The binding site on OBP6, an odorant-binding protein from the hoverfly Episyrphus balteatus, posed a problem of mixed chemistry. Aliphatic and aromatic side chains lay among charged and polar ones, so a binder had to cover oily surface without stranding groups that would otherwise be solvated. All structures and effects on binding described here were computed, not measured, and may be mistaken.

Target sequence: MKKYTIVFFVVLINTLSNAATVPDRDALLKFVRAAIDDCYEDDAKTIKVEATGAAFESLITSDPNPPRATKCMRFCVMKSHNLYNEDNTLNIKQVQELFKHVYPEIMDETKLNIVGETTEQCVSHSATVEDRCEKSHDIAMCMITKLAQRGIDIKQI

Starting binder, a 69-residue minibinder: MRSKFAQKYAKKLIKRIKKKSPKDAFFILLLQIFFINAEIANTPEEKKEKEERRKVVIEEMYALPKSLQ

Structure prediction before any mutation:
Amino acid sequence: MKKYTIVFFVVLINTLSNAATVPDRDALLKFVRAAIDDCYEDDAKTIKVEATGAAFESLITSDPNPPRATKCMRFCVMKSHNLYNEDNTLNIKQVQELFKHVYPEIMDETKLNIVGETTEQCVSHSATVEDRCEKSHDIAMCMITKLAQRGIDIKQI
Amino acid sequence: MRSKFAQKYAKKLIKRIKKKSPKDAFFILLLQIFFINAEIANTPEEKKEKEERRKVVIEEMYALPKSLQ
Repeated sequence: MKKYTIVFFVVLINTLSNAATVPDRDALLKFVRAAIDDCYEDDAKTIKVEATGAAFESLITSDPNPPRATKCMRFCVMKSHNLYNEDNTLNIKQVQELFKHVYPEIMDETKLNIVGETTEQCVSHSATVEDRCEKSHDIAMCMITKLAQRGIDIKQI
Repeated sequence: MRSKFAQKYAKKLIKRIKKKSPKDAFFILLLQIFFINAEIANTPEEKKEKEERRKVVIEEMYALPKSLQ
């Protein structure tokens, strides 16, 4: 009886810990909302990007065909990390500096050059995409795929 | 609960992010998800390890909320 009570209690504690992760999505969403404040889908600033729970869930699952709201949120997150020029074009040097800043143990000169070359290729491949949200998504997917193929493996810290 | 593989991965990941601002930590974790999801995993073992790493990253994201406030 007491042995099974202890096992049941341990299972219950683990369930409560998982419940904490579910409620804490609101805290992450609040952070994302603050980080993307003053971000718009258009140059005229008529369509403000909104951080919704559904868009955030799709963002963290890396859905290969995410809804537009998720693509716009990703653009705004990247913009909040100073990756874009004033004209909302992607700044290749800032992308290299971001990789150097967040992955200093991995990034040497050769790998930073690969990051730069890959960014240039992905920007070129997406040059005809006019919508900033769709373009940002195309570039991000292109970068992830090509960097992995070229041996940039940030999971091996 | 975590395999030995996942424990080794989590230790390295946590070491990387613990000196970072909450904003940088979140972005590192987001990039990790992007790279993991782009991996090609052909064998059952590769698929298991990929999913274990993904779960670790997600768990660390949810551990950030206090740091982000």

The binder had three helices, the second making most of the contacts. Each candidate was built from the current lead, initially the starting design, and replaced it only if it ranked higher.

## Proline at position 28

I28P ranked far worse. The binder's I28, in helix 2, had packed against target V102, whereas the variant could not be placed with confidence. Proline lacks a backbone amide hydrogen, so it probably disturbed the helix.

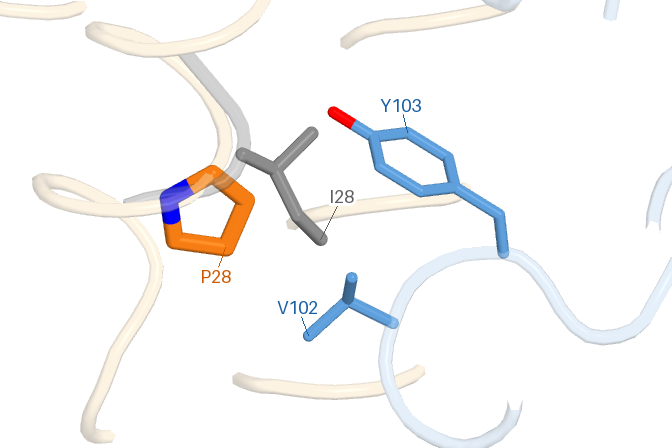
I28P laid onto the earlier design's pose, with the old side chain gray, the new one orange and target residues V102 and Y103 blue. In every panel, a dashed line is a polar contact in that particular model; the text goes by what most predictions agree on, which may be fewer bonds.

## Tryptophan at position 65

P65W left the ranking essentially unchanged. In helix 3, proline had rested on target D24, A27 and L28; tryptophan lay against A27 and F31. The pose shifted, and gains and losses elsewhere may have cancelled.

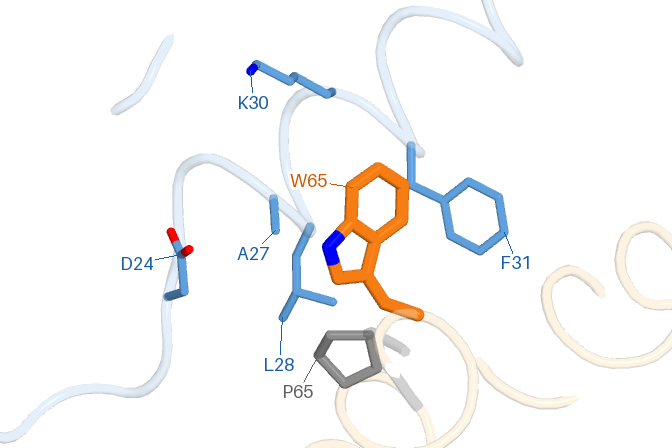
P65W beside target D24, A27, L28 and F31.

## Tryptophan at position 27

With F27W, the modelled interaction was about as strong as before. Both rings packed from helix 2 onto target V77, H81 and L98, suggesting that extra bulk fitted but added little.

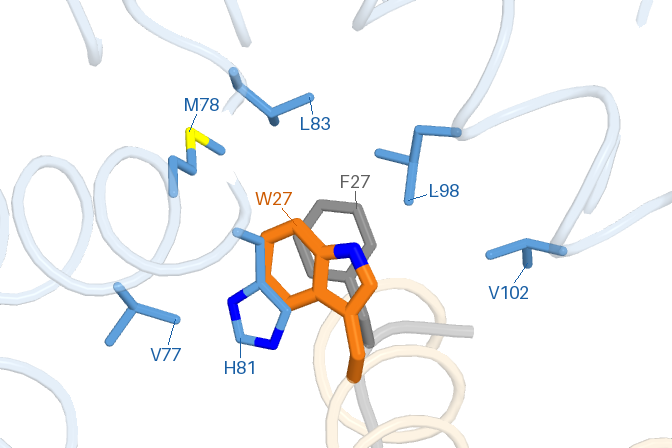
F27W with target V77, H81 and L98.

## Positions 34 and 39

F34D and E39S together were predicted to stabilize the complex greatly, and this candidate became the current lead. The binder's F34, in helix 2, had packed against target R74 and I144. Aspartate kept the I144 contact while forming a salt bridge with R74 and a hydrogen bond to S62. In the following loop, serine touched target K155 as glutamate had. Pairing the arginine with a carboxylate was the likeliest explanation, although neither mutation was tested alone.

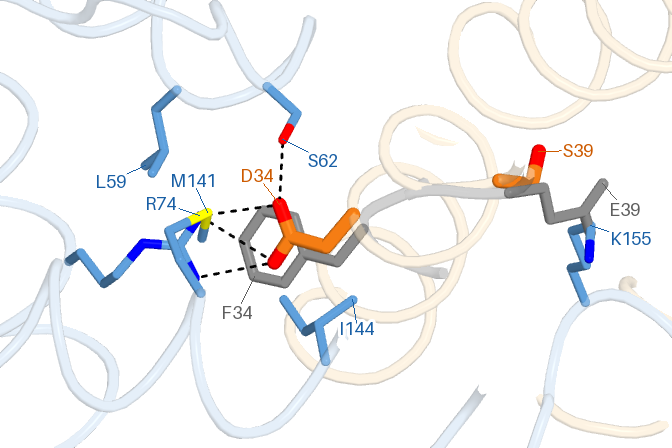
F34D and E39S near target S62, R74, I144 and K155.

## Positions 61 and 63

M61F with A63E, both in helix 3, ranked level with the current lead. Phenylalanine took over methionine's contact with target I60, and neither residue at binder position 63 engaged the target consistently.

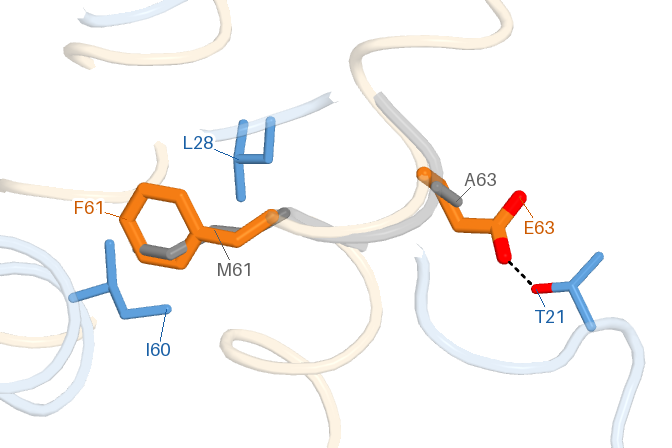
M61F and A63E with target L28 and I60.

## Positions 37 and 61

N37E combined with M61F ranked higher and became the current lead. In helix 2, glutamate stayed against target S62 but gave up asparagine's hydrogen bonds to the T61 and S62 backbone. Binder F61 again met target I60, while binder F26 gained contacts with target L59 and V77. Tighter packing nearby may have outweighed the lost bonds, but the credit could not be assigned to either mutation.

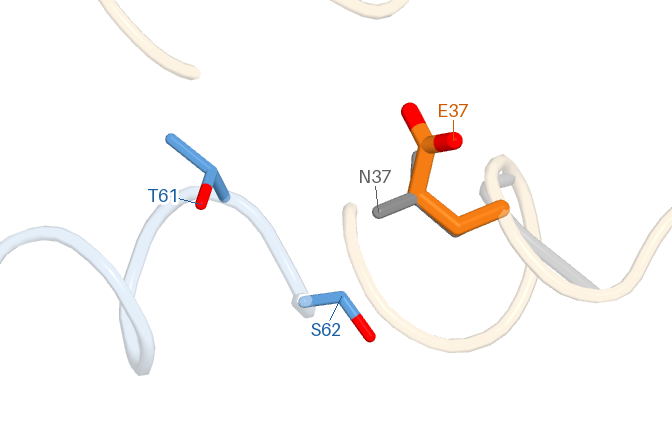
N37E beside target T61 and S62.

## Positions 33 and 37

I33E with E37Y was predicted to destabilize the complex severely. The binder's I33, in helix 2, had covered target I60, T61 and S62; glutamate made no lasting contact, and tyrosine at 37 only grazed S62. The pose moved, and binder K23 lost its hold on target S80. Replacing a hydrophobic anchor with a charge was a plausible cause, though the tyrosine may have contributed.

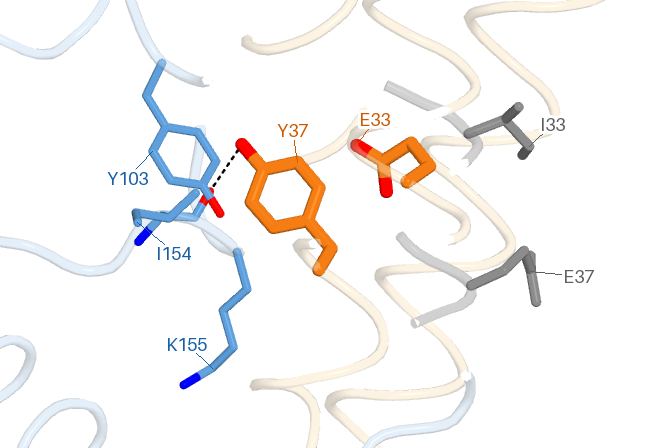
I33E and E37Y, with the old binder laid onto the new pose and target Y103, I154 and K155 drawn.

## Asparagine at position 19

K19N made no appreciable difference to the ranking. Neither side chain at this loop position held a contact with the target, and the loss of a hydrogen bond from binder K20 to the target's H101 backbone appeared tolerable.

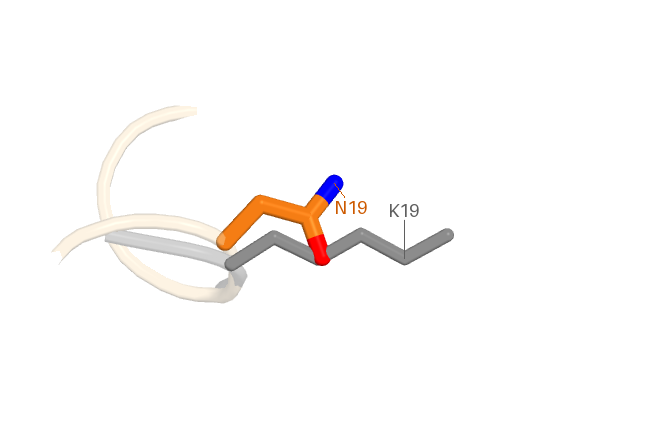
K19N, with no target residue close enough to be drawn.

## Isoleucine at position 27

F27I ranked neither better nor worse. Isoleucine preserved the packing against target H81 and L98, so this position did not seem to require an aromatic ring.

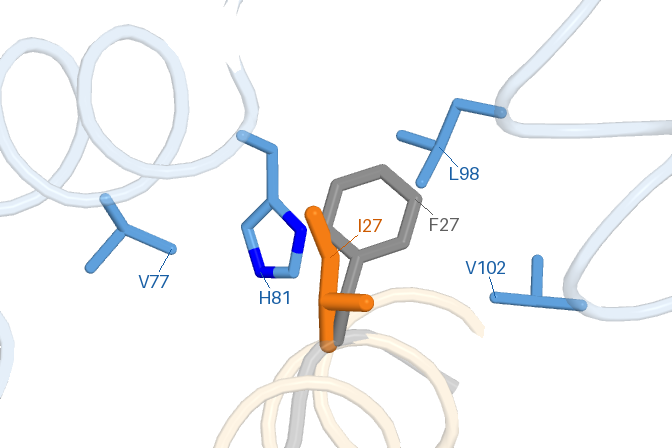
F27I among target V77, H81, L98 and V102.

## Tyrosine at position 64

The modelled interaction grew stronger with L64Y, which was carried into the current lead. Leucine in helix 3 had scarcely reached target L28, whereas tyrosine packed against target F31, probably because its longer, flat side chain could span the gap. Binder Y9, K12 and L13 also gained contacts with target I157, but these had appeared with F27I without improving the ranking.

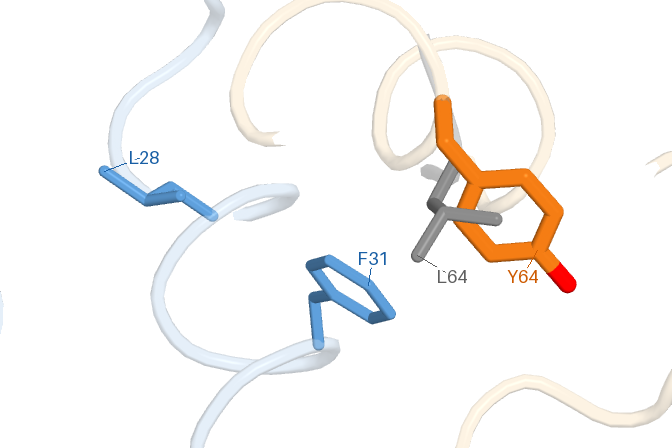
L64Y next to target L28 and F31.

## Positions 34 and 61

D34Y with F61W ranked far lower. Tyrosine at binder position 34 packed against target S62, R74 and I144 and hydrogen-bonded to R74 and the L59 backbone, but the salt bridge was gone. Tryptophan retained phenylalanine's contacts with target F56 and I60. Together with the earlier F34D candidate, this suggested that R74 was better matched by a negative charge than by a ring, although the tryptophan's bulk could not be excluded as a cause.

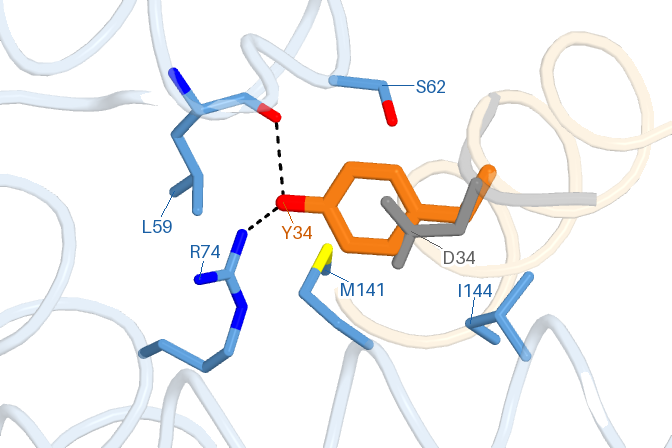
D34Y with target L59, S62, R74 and I144.

## Positions 61 and 65

For F61L with P65V, the predicted stability hardly moved. Leucine kept target I60 and traded F56 for F31; valine kept proline's contacts with target A27, L28 and F31 and added P23. This face of helix 3 seemed to accept various nonpolar shapes.

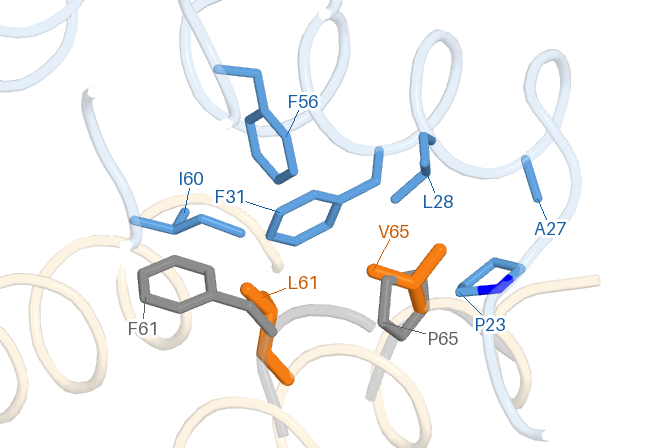
F61L and P65V against target P23, A27, L28, F31, F56 and I60.

## Positions 37 and 53

E37N with R53L ranked about the same as the current lead. The restored asparagine hydrogen-bonded to target S62 and the backbone of I60 and T61, while leucine in helix 3 lost most of arginine's contact with target K155. Either the effects offset each other or neither mattered much, which left the value of glutamate at binder position 37 uncertain.

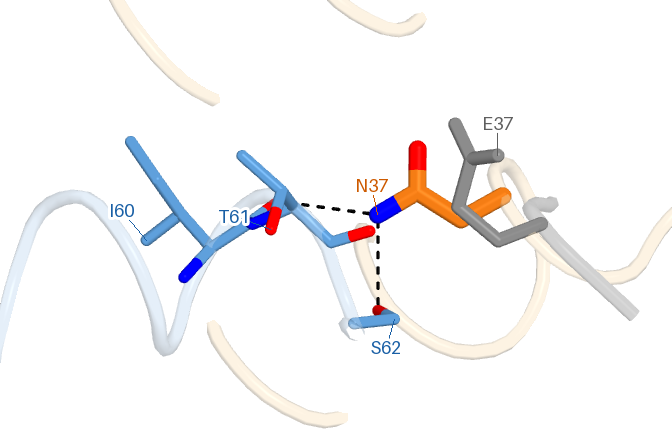
E37N near target I60, T61 and S62.

## Asparagine at position 27

F27N made the modelled interaction much weaker. Asparagine still touched target H81 and L98 but lost V102, and binder L31 and Q32 lost their packing on target F99 and I154, respectively. Since tryptophan and isoleucine had both been tolerated, the penalty probably came from placing a small polar amide in a largely hydrophobic pocket.

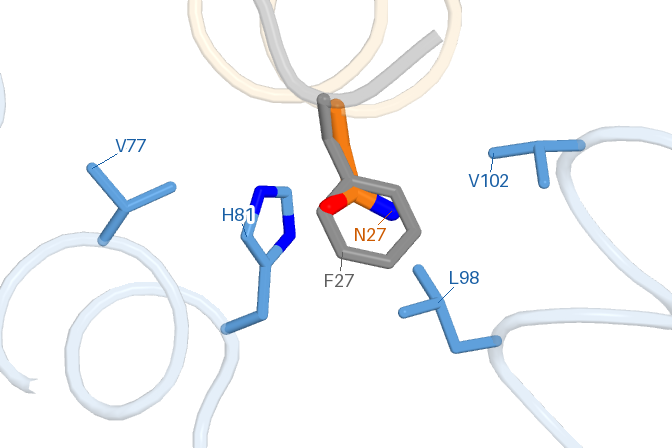
F27N among target V77, H81, L98 and V102.

## Leucine at position 26

F26L had no clear effect on the ranking. From helix 2, phenylalanine had reached target F31, V32, A35, F56, L59 and V77. Leucine kept F31, A35 and F56 and added I36, while binder L30 picked up target V77, perhaps compensating for the smaller side chain.

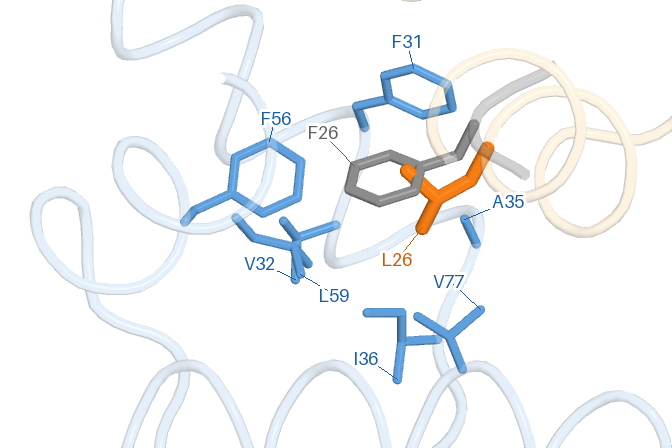
F26L surrounded by target F31, V32, A35, I36, F56, L59 and V77.

## Leucine at position 16

R16L was predicted to leave the complex about as stable as before. Leucine in helix 1 still packed against target Y103, but arginine's salt bridge with E105 and hydrogen bond to the V102 backbone disappeared. Those bonds may have been worth little in competition with water.

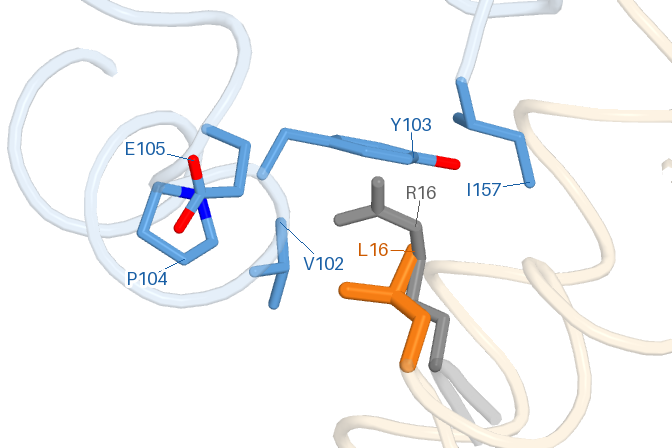
R16L beside target V102, Y103 and E105.

## What the site favored

The best design carried F34D, N37E, E39S, M61F and L64Y. It ranked far better than the starting binder, and its interface was predicted with confidence.

Final sequence: MRSKFAQKYAKKLIKRIKKKSPKDAFFILLLQIDFIEASIANTPEEKKEKEERRKVVIEEFYAYPKSLQ

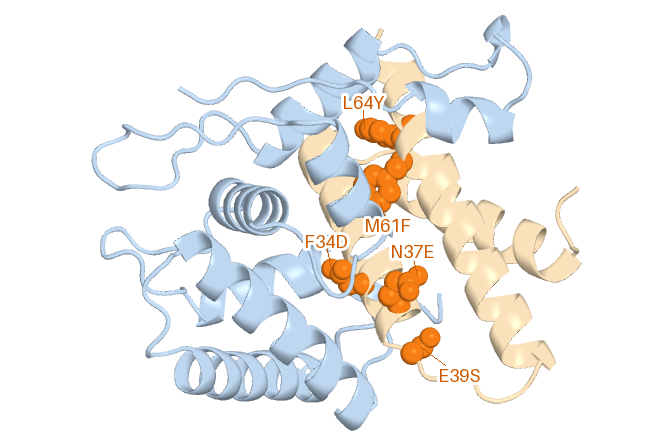
The final complex, with the target pale blue, the binder pale orange and side chains that differ from the start as orange spheres.

The predictions favored an unbroken helix 2 presenting hydrophobic side chains: phenylalanine or leucine at binder position 26 against target F31 and F56, a sizeable nonpolar residue at 27 against H81 and L98, and probably isoleucine at 33 over I60. Beside these, they favored aspartate at 34, paired with target R74 and S62. On helix 3, they preferred tyrosine at 64 against target F31 and accepted several nonpolar residues at 61 and 65. Binder positions 16, 19 and 63 appeared permissive.

The predictions argued against proline at binder position 28 and a small polar residue at 27. On the weaker evidence of paired mutations, they also disfavored a charge at 33 and an aromatic ring in place of the carboxylate at 34.